Mutating a minibinder against a PcfJ domain-containing protein

The target is a PcfJ domain-containing protein from Bacteroidales, possibly just one domain of it.

Target sequence: GLKGKFFGLEFTDGTIVVRVLDSVKAYYDEGNALHHCVGQCEYYLKPNTLVFSARIEDKRVETVELSLETFKVLQSRGLCNKNTKYHKRIMNLVHKNIALIRKRMAA

Starting binder, 82 residues: MSEEEEEREKARELIEKAQNALAKLIEKPGKPSKEELEEAIEIVKKAVEALEKSNIVKKKPGDSFNYNTLKYKLSELRELMR

A model of the two together, with the target as the first chain:
Amino acid sequence: GLKGKFFGLEFTDGTIVVRVLDSVKAYYDEGNALHHCVGQCEYYLKPNTLVFSARIEDKRVETVELSLETFKVLQSRGLCNKNTKYHKRIMNLVHKNIALIRKRMAA
Amino acid sequence: MSEEEEEREKARELIEKAQNALAKLIEKPGKPSKEELEEAIEIVKKAVEALEKSNIVKKKPGDSFNYNTLKYKLSELRELMR
Repeated sequence: GLKGKFFGLEFTDGTIVVRVLDSVKAYYDEGNALHHCVGQCEYYLKPNTLVFSARIEDKRVETVELSLETFKVLQSRGLCNKNTKYHKRIMNLVHKNIALIRKRMAA
Repeated sequence: MSEEEEEREKARELIEKAQNALAKLIEKPGKPSKEELEEAIEIVKKAVEALEKSNIVKKKPGDSFNYNTLKYKLSELRELMR
């Protein structure tokens, strides 16, 4: 779909890895693991957002939603929609990599 | 403080309580007891009702995500009661 150009996109600060959700199954797996509704509420159908999984050693920490209209993070949420102690680092990591996201958008 | 601001403040408090109640169930090993499920259902239900009354859901994407998540989890908890 329209978001396919972003698949494979990944950012890291050495500890946190943030990766684009690249399938409907990935959205449901993310929401089921973190007990929020990113899959059930069909976030994969929202055309103007990009959704990431933020992980530490492959354990899910937060789900990030970024606006493709403004290139700002709309929200980042962990288990049961609570923010974790990594919230600010995750936000900063995504914001530091906006240029890469914009480049993929333009491709 | 306006009536709408009071309702938003109450909704925020109830949302936090609901999130904590759900996290407590999830972090506990094993199947929750009926008493634990009934308690969580009441807490989550109050948060959902407060979000609906406050009209906050229509104003911010994060509040919409909280609302829809809590509604989904409420349905899930009720299913576990059966």

All structures and outcomes here are computed, and none has been tested by experiment.

The binder sits on a site made mostly of loops. From helix 3, its F65 nestles among target H36, C37, V38, Y43, Q75, R77 and N81, while N66, T69, Y72 and K73 supply hydrogen bonds. From helix 1, its Q19 and N20 meet target K82, and I26 rests on target H35. Each variant mutates the incumbent, the best design so far, and is compared with it.

1. What does L22W do in helix 1? Prediction: It greatly destabilizes the complex. L22 only grazes target C80, and with tryptophan there is no reliable binding pose. The large ring may simply lack room.

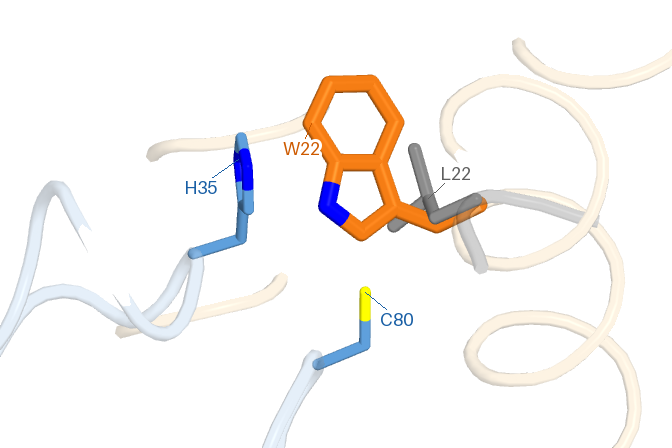
L22W near target H35 and C80, with the old side chain gray, the new one orange and target residues blue. In every panel, a dashed line is a polar contact in that particular model; a bond that most other predictions lack is treated as absent in the text.

2. How does F65R fare in helix 3? Prediction: It ranks far lower. F65 fills a partly nonpolar pocket and hydrogen bonds through its backbone to target N81, whereas the arginine variant cannot be placed confidently. A flexible, charged chain is probably a poor substitute for the ring.

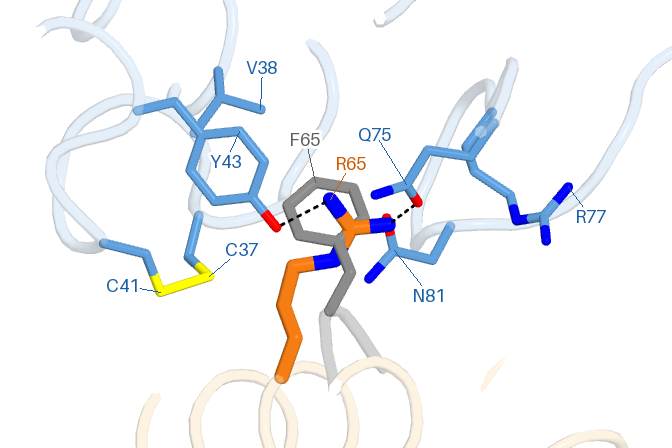
F65R among target C37, V38, Y43 and R77.

3. What follows from reversing a charge in helix 3 with K73E? Prediction: Binding is severely impaired. K73 hydrogen bonds to target H35, and no dependable pose remains with glutamate. Lysine's reach, charge or donor group may matter here.

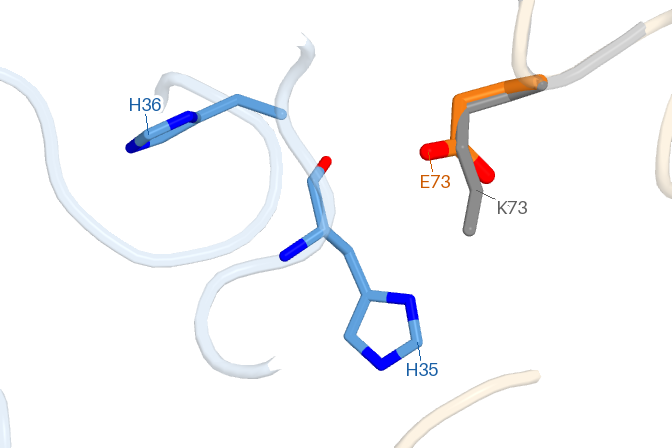
K73E, overlaid on the earlier design's pose, beside target H35 and H36.

4. What about lengthening an amide in helix 3 with N68Q? Prediction: The complex is stabilized, and this variant becomes the incumbent. Q68 keeps asparagine's packing against target C41 and adds a hydrogen bond to target Y43. The extra methylene may let the amide settle more comfortably.

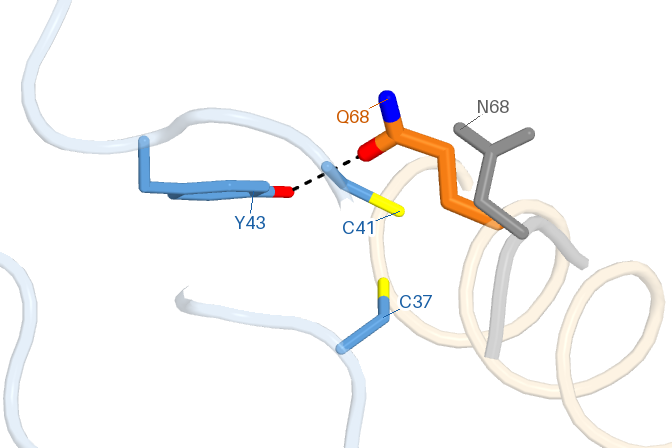
N68Q with target C37, C41 and Y43.

5. What happens when G62Q adds a side chain to helix 3? Prediction: The ranking holds about level, so glycine stays. G62 skims target Q75 and R77, and glutamine extends that faint contact to L74, apparently without gaining any grip.

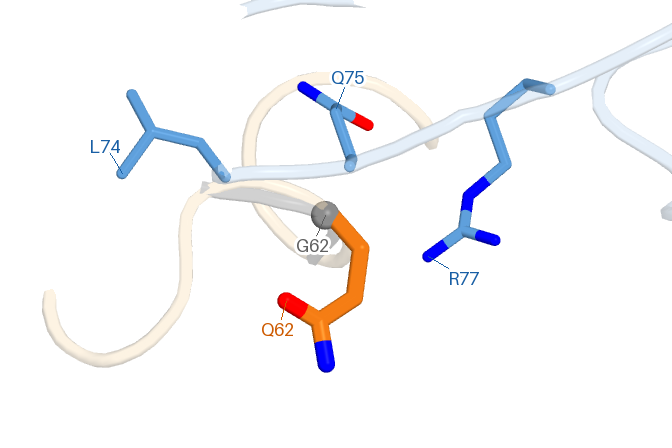
G62Q near target L74, Q75 and R77.

6. How does the pocket respond to F65M? Prediction: The mutation is strongly unfavorable. Phenylalanine's broad packing gives way to an uncertain pose. Methionine is also hydrophobic, which suggests that the pocket needs a particular shape as well.

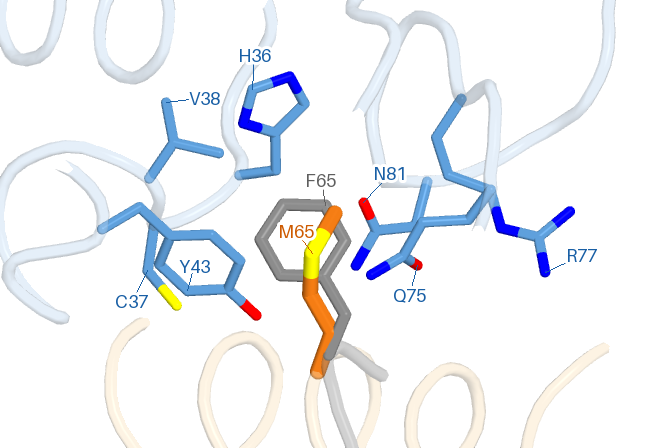
F65M among target H36, V38, Y43 and R77.

7. And the small polar substitution G62S? Prediction: It is roughly neutral and is not kept. Serine packs against target Q75, which glycine only brushes, but this position seems to contribute little.

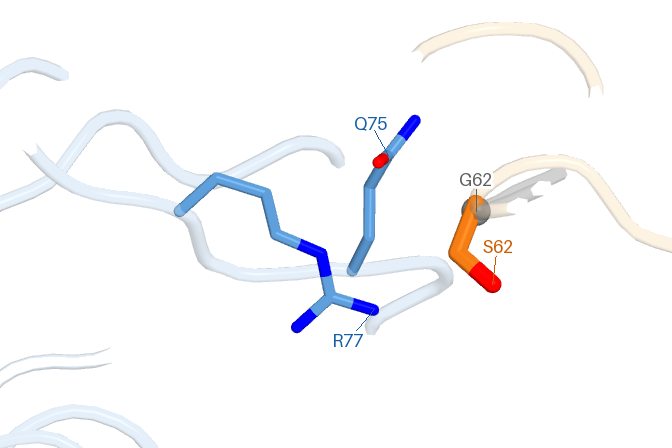
G62S beside target Q75 and R77.

8. What does Q19E do in helix 1? Prediction: It brings a large loss. Q19 lies against target N81 and K82, while the glutamate variant has no trustworthy pose. An acid might seem suited to the nearby lysine, but a neutral amide, able to donate hydrogen bonds, may matter more.

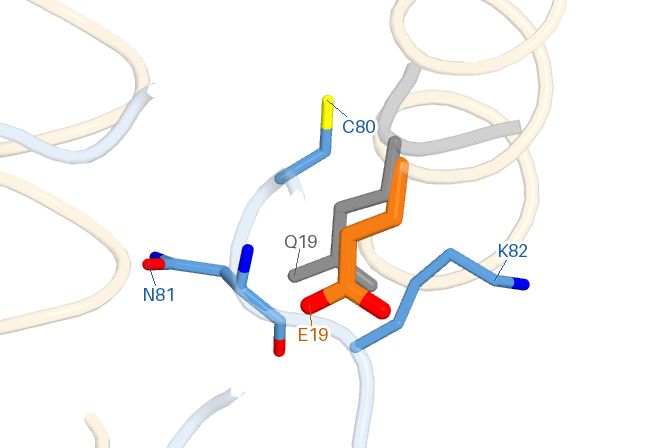
Q19E with target C80, N81 and K82.

9. What comes of making position 73 hydrophobic with K73L? Prediction: It ranks lower. The hydrogen bond to target H35 dwindles to a light touch, and binder T69 stops packing on target C37. Leucine presumably cannot replace lysine's long reach and charged tip.

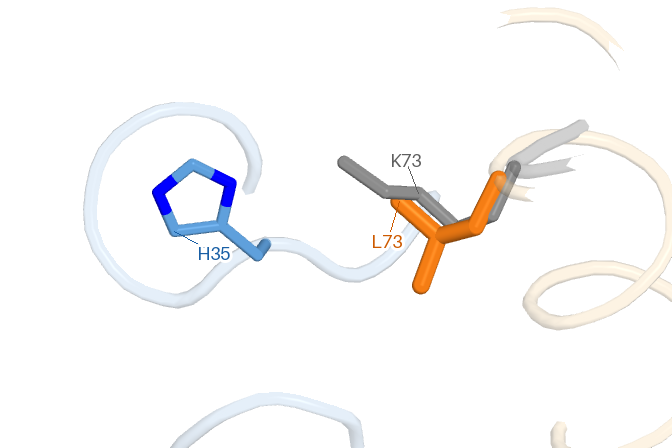
K73L beside target H35.

10. How does Y72I affect helix 3? Prediction: There is little net change, so tyrosine stays. Y72 packs on target C37 and Q40 and hydrogen bonds to Q40, while isoleucine keeps only the Q40 packing. Binder Q68 also loses its bond to target Y43, but new packing of binder E27 on target L79 and binder K73 on target H35 may compensate.

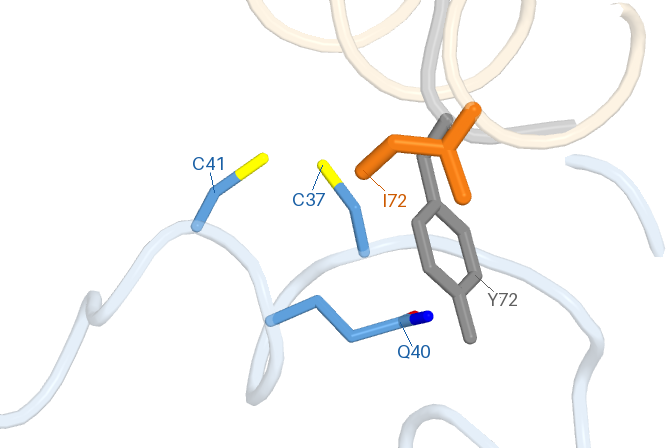
Y72I with target C37, Q40 and C41.

11. What about a larger aromatic, F65W? Prediction: The complex is sharply destabilized. Phenylalanine's well-defined seat is replaced by no convincing pose. With arginine and methionine also faring poorly, the pocket appears to suit a single flat, nonpolar ring.

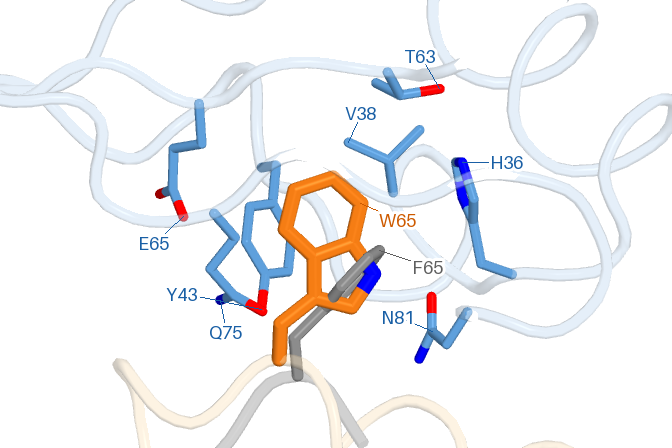
F65W among target H36, V38, Y43 and Q75.

12. What does an acid do in helix 3, as in N66D? Prediction: Binding improves, and the new incumbent carries both N68Q and N66D. Aspartate keeps asparagine's hydrogen bond to target N81 and adds packing and a salt bridge with target R77. That pairing probably outweighs two side effects: binder F65 loses its backbone bond to N81, and binder R12 now lies near the like-charged R77.

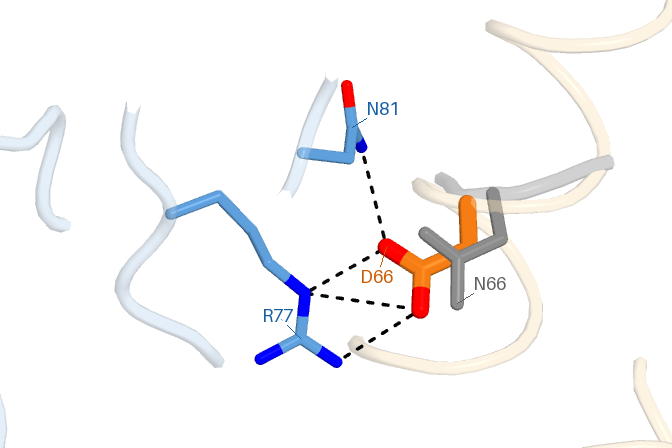
N66D with target R77 and N81.

13. And an acid two positions along, Q68E? Prediction: It ranks much lower. Q68 packs on target C41 and bonds to target Y43, but the glutamate variant's placement is uncertain. The two side chains are nearly the same shape, so the negative charge or the lost donor group is the likely cause.

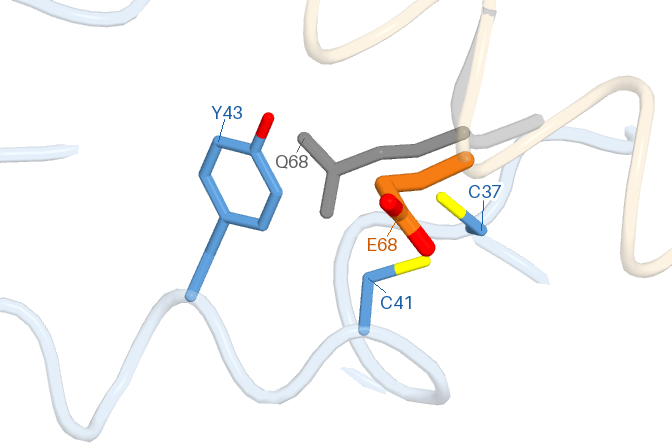
Q68E, overlaid on the earlier design's pose, near target C37, C41 and Y43.

14. What results from shortening an amide with Q19N? Prediction: Binding is about unchanged, and glutamine is retained. In the incumbent, Q19 packs on target N81 and K82 and bonds to the N81 backbone, whereas asparagine only skirts these and C80. Binder D66 loses its bond to N81, while binder R12 moves clear of target R77. Close contact at position 19 thus seems less important than avoiding an acid.

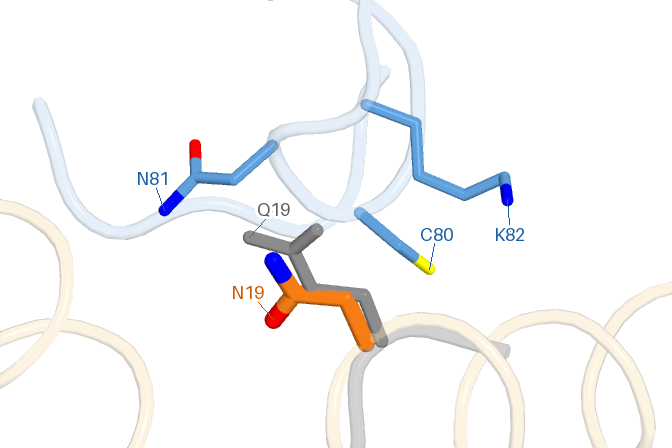
Q19N near target C80, N81 and K82.

15. How does K73H fare? Prediction: It is highly unfavorable. Histidine replaces lysine's hydrogen bond with one to the backbone of target H35, and packs on that residue too. Binder E27 gains packing on target L79 and binder G62 a backbone bond to target R77, while binder T69 loses its packing on target C37. These contacts do not explain so large a drop, though all three replacements give up lysine's length and dependable positive charge.

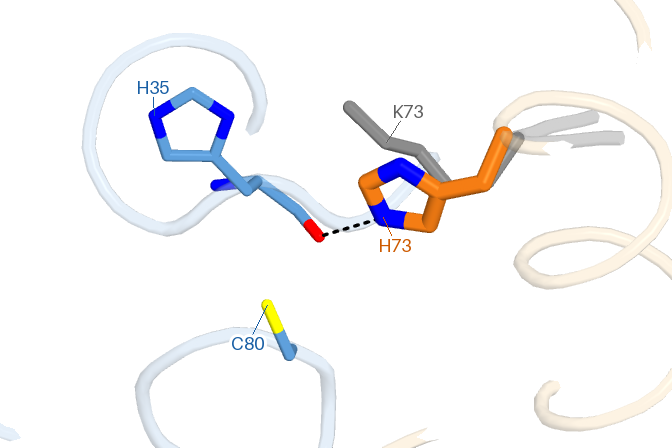
K73H with target H35 and C80.

16. What does A23V do in helix 1? Prediction: It ranks about the same, so alanine stays. Valine packs on target C80, where alanine only grazes C80 and K82, and binder G62 gains a backbone bond to target R77. Lost packing of binder Q19 on target N81 and binder T69 on target C37 may cancel those additions.

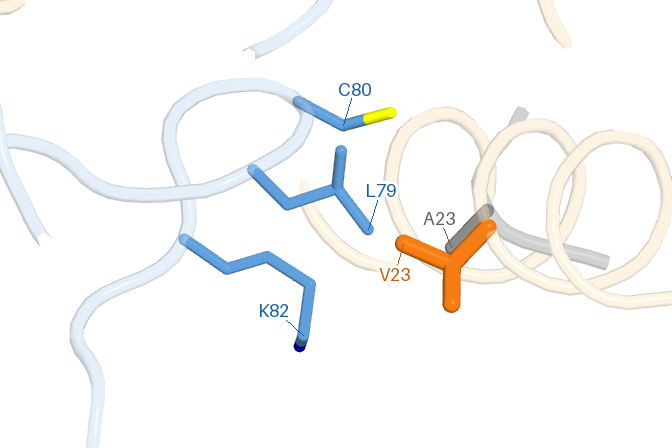
A23V near target L79, C80 and K82.

17. With D66 in place, what happens on restoring asparagine with Q68N? Prediction: There is a large loss. Asparagine still bonds to target Y43 but no longer packs on target C41. Binder P61 also loses its packing on target L74, while binder I26 gains some on target L79 and binder R12 leaves target R77. The hydrogen bond alone therefore cannot explain glutamine's advantage, which may lie in reaching Y43 and C41 together.

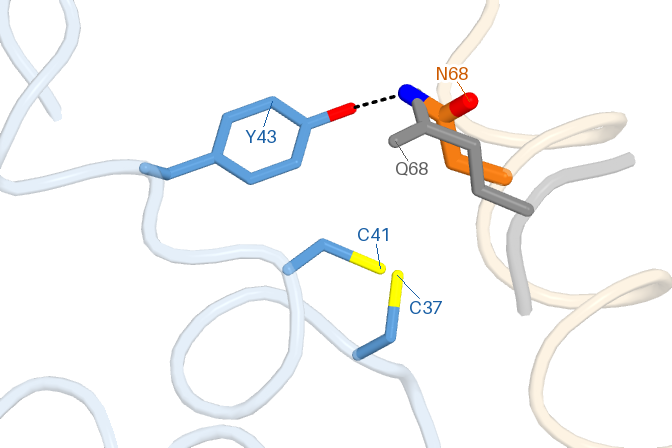
Q68N with target C37, C41 and Y43.

The best design overall carries N68Q and N66D. It ranks far higher than the start, and its interface is predicted with confidence.

Final sequence: MSEEEEEREKARELIEKAQNALAKLIEKPGKPSKEELEEAIEIVKKAVEALEKSNIVKKKPGDSFDYQTLKYKLSELRELMR

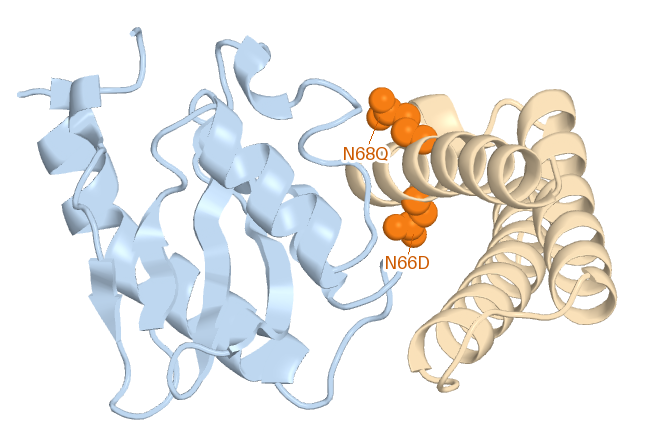
The final complex, with the target pale blue, the binder pale orange and the side chains that differ from the start as orange spheres.

What does this target want from a binder? The predictions favor an interface carried by helix 3, with phenylalanine at 65 filling the pocket, aspartate at 66 pairing with target R77, glutamine at 68 spanning target C41 and Y43, and lysine at 73 reaching target H35. Binder T69 bonds to target C37 and N81, but is never varied, so its importance is untested. In helix 1, they favor a neutral amide at 19, facing target N81 and K82.

Binder positions 23, 62 and 72 tolerate the substitutions tried, with no predicted gain. The predictions argue against tryptophan at 22, replacing F65 or K73, shortening Q68, and glutamate at 19, 68 or 73. An acid is computed to help at 66, where it meets an arginine, but a nearby positive charge is no guarantee, as Q19E suggests.